A helical minibinder for a putative anti-anti-sigma factor

The residue to keep in view is a leucine on a loop of our target, a putative anti-anti-sigma factor from Chthonomonas. Beside that loop lies a helical stretch with both greasy and charged side chains. Every structure here is modelled, and every effect on binding is computed from how good the modelled interface looks, with nothing measured.

The target sequence is: MENTSCKLHLYLHSGIPVLTLEGEWNEGIQQQLAEAINYLLLTAHFEVVINLAKAHRLPLLDLAWWHAFETLGERLAAHYGRLEVVGNREHVRIASALRRQRLQWALTEEEAICHLRGRSQCGQSVVVRAHLMTPDNERGLQPV

The starting binder, 83 residues long, is: VSSKKGLKKLRKELRKSMKKLLKKFRKAFPPSFQPAFEALEEIFESFVDEDEDEDEEEIEEDFEFMGRLFTQSMKEIRRRAKQ

The two are predicted to dock like this:
């Protein structure tokens, strides 16, 4: 109910699930994020991007908020995956200052995707494990 | 020309002044707000070091960031104090 001013969208970018937040942050969106990550884990998606670039009023001074994001990343890491977070320069600066080094940051969605794909880029193959939106040969994925 | 060394010195002095101001404001709030003030003070301390490759624009961005950080953070803290 209270999250009607903030929306969470899920889509695939180069075979990687991206959760994009748009609007003002609230407690309801935190729950939706956790549920989305749970769904992605249950469907075997362990490399995930959360894009905060269009989100407003993030509670950046709230250490519990940072911990909640780190917990999402830890859940993915337990399955040998990773979380990338897209934000602005100020978000990255604050995360660094508060020693939130367990979160991986990018300034653009493309950069985040490159970070994830760069570690699996040997042979330029991308194995897509997402089934939510597209196979690996759709929506900009490149076959070997 | 305002030198890069002069800008770095001014950034250091502004950081120190902002931290002193935060310590005074902290006294006006209940102890339950200490974690928020500690986080804010920690963020301001991040302006301590400089990259030798910093240019004047990067240093000037720090001035703008420090100003926004202080203003927005105090608004958020006051808002929480009203809840």
């Amino acid at each position: 109910m209270e999250n009607t001013s903030c929306k969470l969208h899920l889509y695939l970018h180069s075979g990687i699930p991206v959760l994009t937040l748009e609007g003002e942050w609230n407690e309801g969106i935190q729950q939706q994020l956790a549920e989305a990550i749970n769904y992605l884990l249950l469907t075997a998606h362990f490399e995930v991007v959360i894009n905060l670039a269009k989100a407003h009023r993030l509670p950046l001074l709230d250490l519990a908020w940072w911990h909640a994001f780190e917990t999402l990343g830890e859940r993915l890491a337990a399955h040998y995956g990773r979380l990338e977070v897209v934000g602005n320069r100020e978000h990255v600066r604050i995360a660094s200052a508060l020693r939130r080094q367990r979160l991986q940051w990018a300034l653009t969605e493309e950069e985040a995707i490159c970070h994830l794909r760069g570690r699996s880029q040997c042979g330029q193959s991308v194995v897509v494990r997402a089934h939510l939106m597209t196979p690996d040969n759709e929506r900009g994925l490149q076959p070997v | 020309v305002s030198s890069k060394k002069g800008l770095k010195k001014l950034r250091k002095e502004l950081r120190k002044s902002m931290k002193k101001l935060l310590k005074k404001f902290r006294k006006a709030f209940p102890p339950s707000f200490q974690p928020a003030f500690e986080a804010l003070e920690e963020i301001f301390e991040s302006f301590v070091d400089e990259d030798e490759d910093e240019d004047e624009e990067e240093i000037e961005e720090d001035f703008e960031f420090m100003g926004r950080l202080f203003t927005q953070s105090m608004k958020e803290i006051r808002r929480r104090a009203k809840q």

Our leucine is target L61, and the binder meets it with L40 from its second helix and I77 from its third. Binder I43 rests against target I94, A97 and L98, binder F47 against target R93, and binder F65 against target E90, R93 and I94. Binder E61, D62 and R68 form salt bridges with target R89, R93 and E90, respectively. All mutations are in the binder, and each mutant is compared with the parent, meaning the best design so far.

1. We begin with L40I, and the predicted effect is strongly negative. The parent's L40 lies against target L61, whereas the mutant has no reliable placement on the target. Isoleucine is just as greasy but branches closer to the backbone, so shape may be what matters here. We keep leucine.

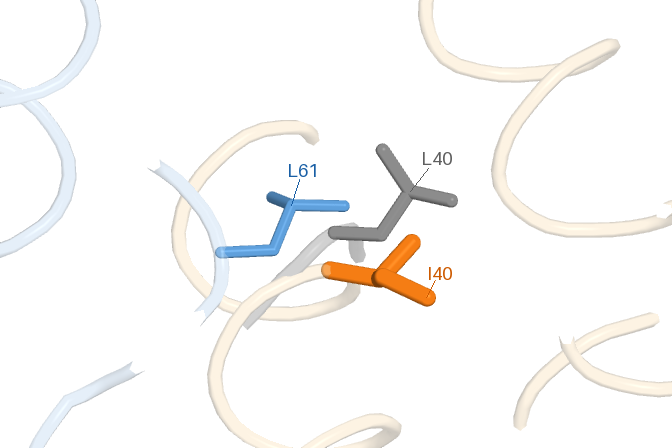
L40I beside target L61, with the old side chain in gray, the new one in orange and target residues in blue. Throughout, dashed lines are the polar contacts of just the one model drawn; only those that persist from model to model count as bonds in the text.

2. At the same position, L40M has a negative predicted effect. Again the leucine-to-leucine contact gives way to an uncertain complex. Methionine is longer and more flexible, and perhaps offers target L61 a less definite surface. The parent stands.

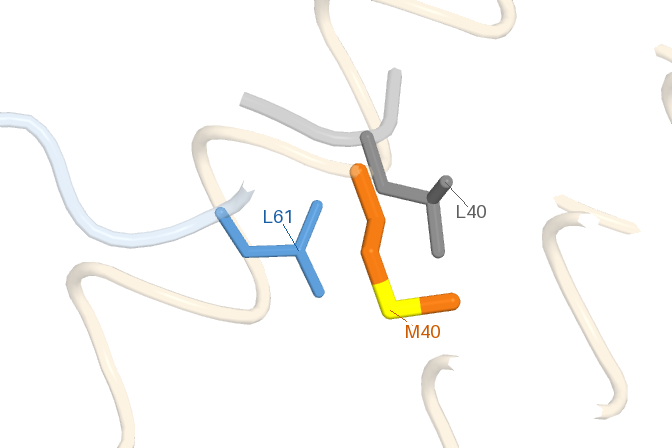
L40M with target L61.

3. For D62A, on the binder's third helix, the prediction is negative. The aspartate pairs with target R93; alanine has no charge to offer, and the binder no longer settles convincingly. That suggests the salt bridge helps hold it in place, and D62 stays.

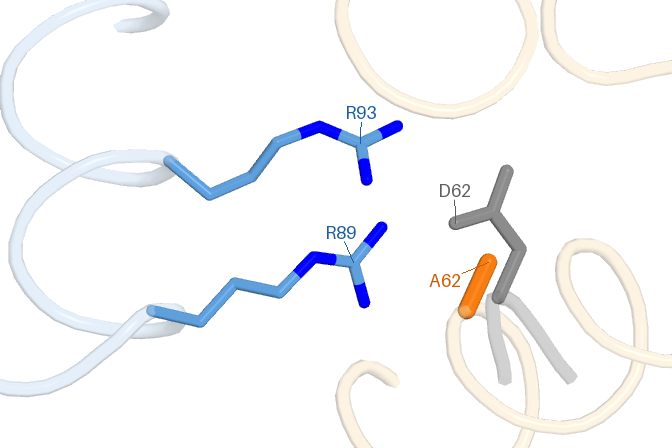
D62A, laid onto the parent's pose, near target R89 and R93.

4. E61F, F65M and E76L arrive together, with a strongly negative predicted effect. In the parent, binder E61 pairs with target R89, F65 covers target E90, R93 and I94, and E76 grazes target P59 and L61. The mutant has no dependable position. Losing a charge partner and an aromatic ring could both hurt, but we cannot divide the blame, and none of the three is kept.

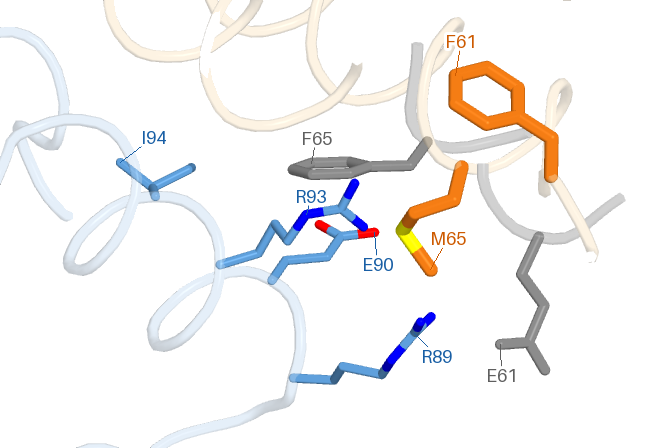
F65M and E61F, laid onto the parent's pose, with target R89, E90, R93 and I94.

5. Next is S46N, whose predicted effect is positive. Serine, on the second helix, only brushes target R93 and A97. Asparagine sits against A97 and hydrogen-bonds to its backbone, plausibly because the longer side chain brings an amide within reach. Elsewhere, binder A39 gains contact with target L61, and binder E42 with target L98. This mutant becomes the parent.

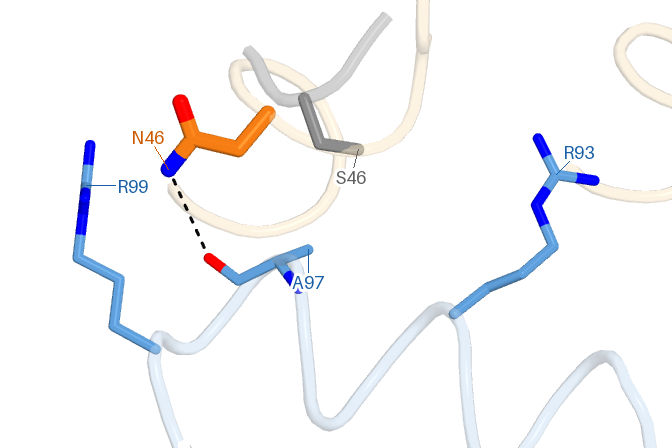
S46N with target R93, A97 and R99.

6. With K75L, the predicted effect is neutral. Neither lysine nor leucine at this third-helix position keeps hold of the target, which probably explains the indifference. Binder R68 and R79 pick up contacts with target E90 and R57, respectively, to no clear benefit. We stay with lysine.

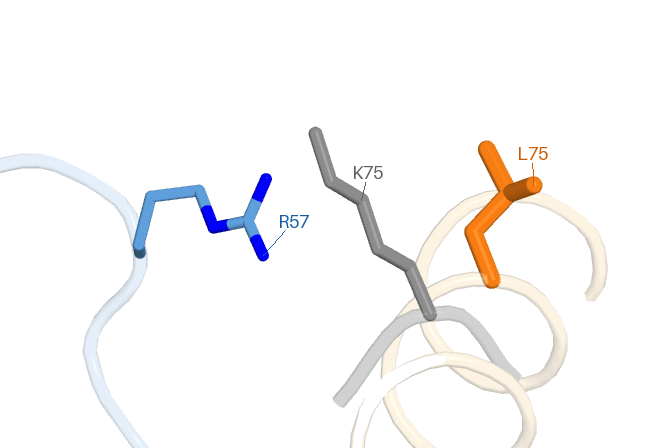
K75L with target R57.

7. L40F comes out strongly negative in the prediction. With a ring replacing the leucine that meets target L61, the complex cannot be modelled with confidence. Isoleucine, methionine and phenylalanine all fall short, so position 40 appears to need leucine's particular shape as well as its hydrophobicity. L40 remains.

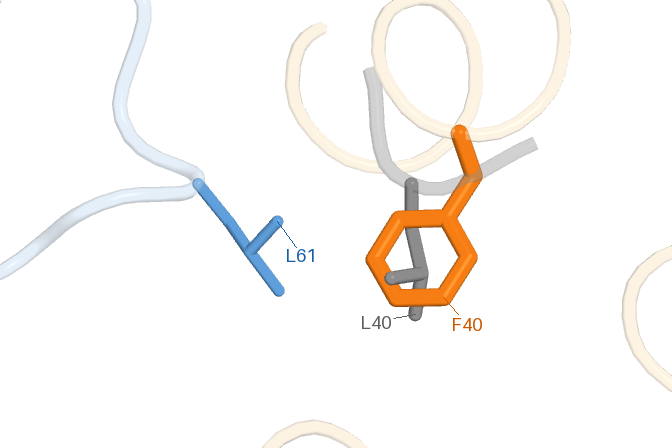
L40F beside target L61.

8. One residue along, A39L gives a positive predicted effect. Alanine reaches only target L61, while leucine also reaches target L63 and L98, apparently filling a hydrophobic space between them. Binder E42 also gains a hydrogen bond to the backbone of target R99 and a salt bridge with target R100. We carry A39L forward.

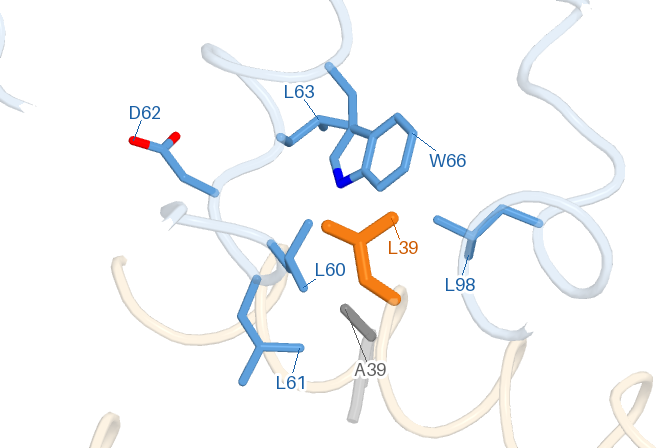
A39L among target L60, L61, D62, L63, W66 and L98.

9. Combine A36K, N46D and R80F, and the predicted effect is negative. Where A36 just skims target L61, lysine leans on it and hydrogen-bonds to its backbone. But D46, though still against target A97, loses asparagine's backbone hydrogen bond and its contact with target R99, and F80 loses arginine's light touch on L61. Binder Q72, S73 and E76 gain contacts along the target loop, while binder I43 leaves target A97 and L98 and the bridge from binder E61 to target R89 breaks. Aspartate's inability to donate a hydrogen bond may contribute, though no mutation is isolated. The parent is unchanged.

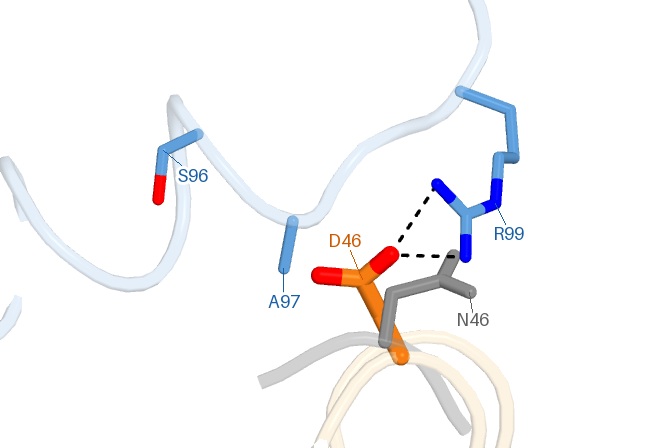
N46D with target S96, A97 and R99.

10. The predicted effect of S3T, F65I and E76D is strongly negative. Binder S3, in a loop, and E76 have no lasting contact in the parent, whereas F65 lies across target R93 and I94. The mutant finds no trustworthy arrangement. Losing the broad ring is the natural suspect, but F65I is not tested alone. All three are dropped.

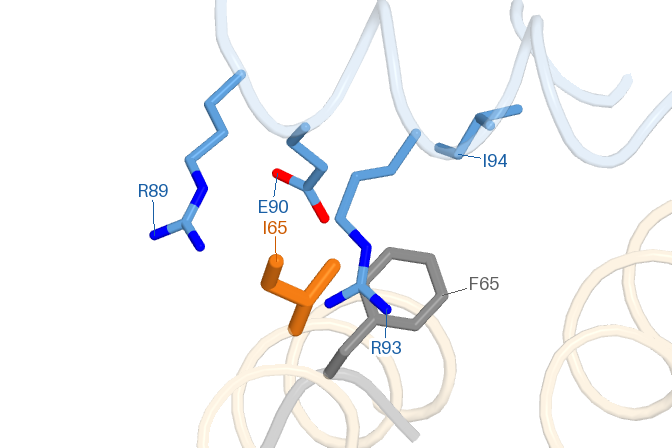
F65I, laid onto the parent's pose, with target R89, E90, R93 and I94.

11. L39Q, E61W and R68Q also produce a strongly negative prediction. They put a polar amide where leucine meets target L61, L63 and L98, and remove the charges that pair with target R89 and E90. Any of these could explain why the binder's placement becomes uncertain, and we keep the parent.

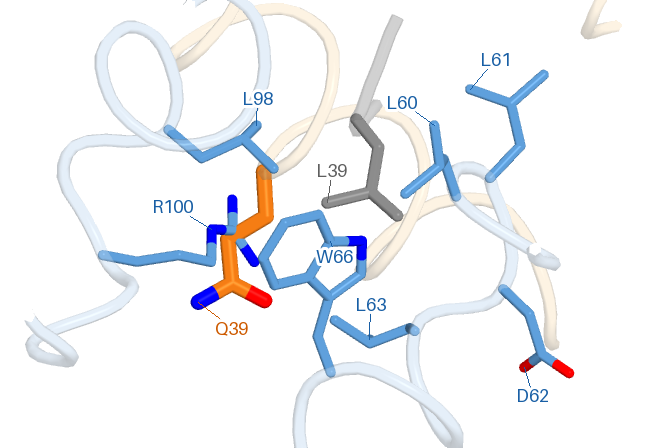
L39Q, laid onto the parent's pose, near target L61, L63, L98 and their neighbors.

12. For F47Y, F65M and I77L, the predicted effect is negative. Tyrosine settles against target R93 and I94, where F47 only grazes R93 and A97, and L77 meets target L61 as isoleucine does. M65 retains target R93 but loses I94. That loss may outweigh the tyrosine's gain, although the three cannot be separated. None goes forward.

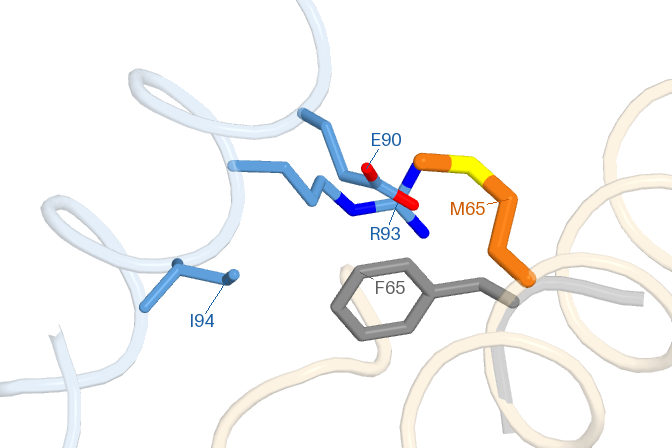
F65M with target E90, R93 and I94.

13. Alone, R80Y has a strongly negative predicted effect. Arginine, late in the third helix, lightly touches target L61, and tyrosine makes no sustained contact. Binder A36 and E76 gain contact with L61, but the bridge from binder E61 to target R89 goes, as it does in the mutant containing R80F. An aromatic ring here may shift the binder, though these contacts hardly explain so large a drop. R80Y is set aside.

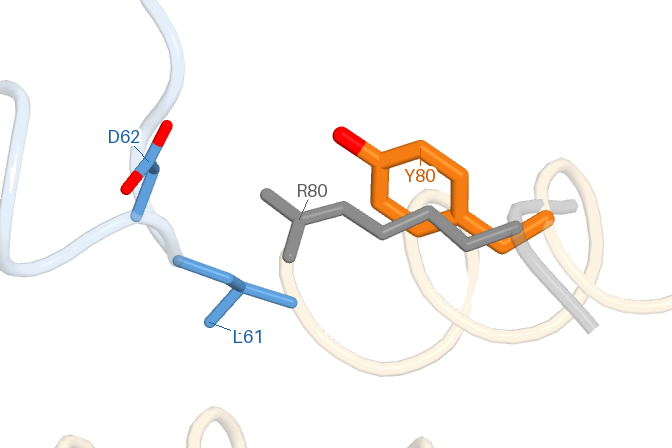
R80Y near target L61 and D62.

14. R68M is strongly negative in its predicted effect. Methionine still touches target E90 but cannot form arginine's salt bridge. Binder E61 gains a backbone hydrogen bond with target R93, and binder E76 gains contact with target L61 as I77 loses it. The glutamate seems to need a positive partner, so we retain R68.

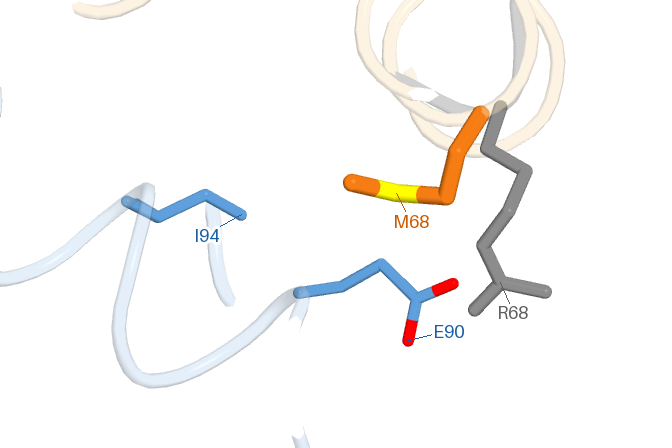
R68M with target E90 and I94, the parent laid onto the mutant's pose.

15. For L39W, the predicted effect is strongly negative. Tryptophan keeps target L61, L63 and L98 and adds W66, while binder F47 and L69 gain contacts with target R93 and L61, respectively. However, binder L40 and I77 both lose L61, and binder E42 loses its hydrogen bond to target R99. The large ring probably displaces its neighbors. Leucine stays.

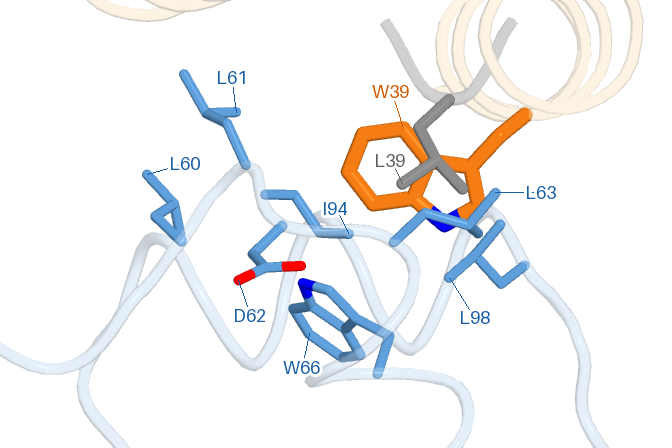
L39W among target L60, L61, D62, L63, W66, I94 and L98.

16. A36R, E58D and R80K together have a positive predicted effect. Arginine rests against target L61, which alanine only skims. Position 58 has no regular target contact before or after, and K80 gives up arginine's faint contact with L61. The long hydrocarbon stem of R36 may help cover the leucine, but the credit belongs to the set, and all three are kept.

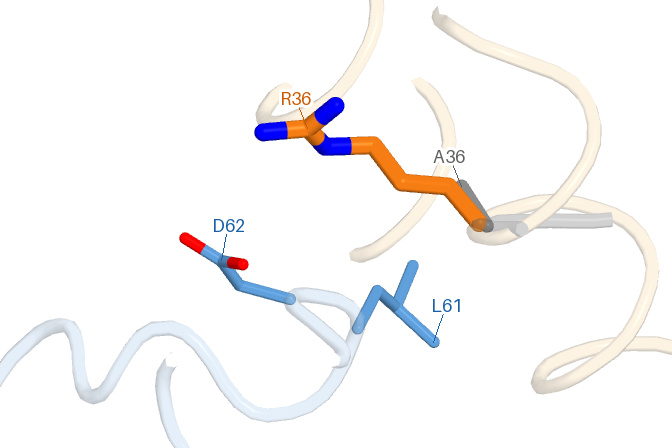
A36R beside target L61 and D62.

That last mutant is the best design overall. It carries A36R, A39L, S46N, E58D and R80K, its interface is modelled with confidence, and its predicted binding is far better than the starting binder's.

Its sequence is: VSSKKGLKKLRKELRKSMKKLLKKFRKAFPPSFQPRFELLEEIFENFVDEDEDEDEEDIEEDFEFMGRLFTQSMKEIRRKAKQ

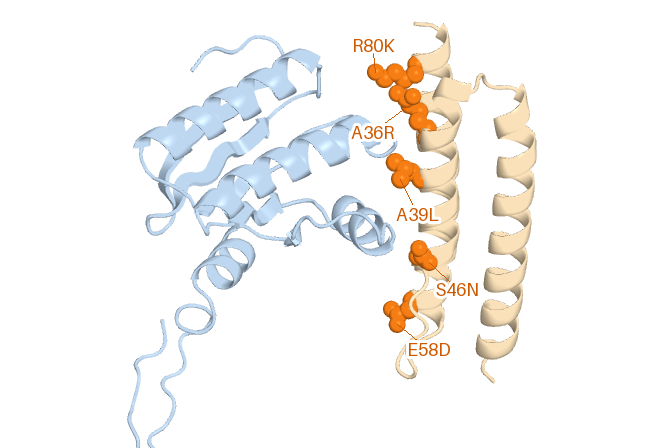
The final complex, with the target in pale blue, the binder in pale orange and side chains that differ from the start as orange spheres.

So what does this target want? The predictions favor a closely fitted hydrophobic surface around target L61: leucine at binder position 40, and another at 39 reaching target L63 and L98. Arginine at 36 joins them, though it is supported only in combination. Along the target helix, binder I43 and F65 supply the packing around I94; every mutant replacing F65 fares worse, always with other mutations present.

Around that surface, the predictions favor matched polar partners: binder N46 for the backbone of target A97, binder E42 for target R99 and R100, acids at binder 61 and 62 for target R89 and R93, and arginine at binder 68 for target E90. They disfavor removing the charge at 62 or 68, reshaping L40, and placing tryptophan at 39 or tyrosine at 80. An added contact appears to be worth little if it unseats the ones already there.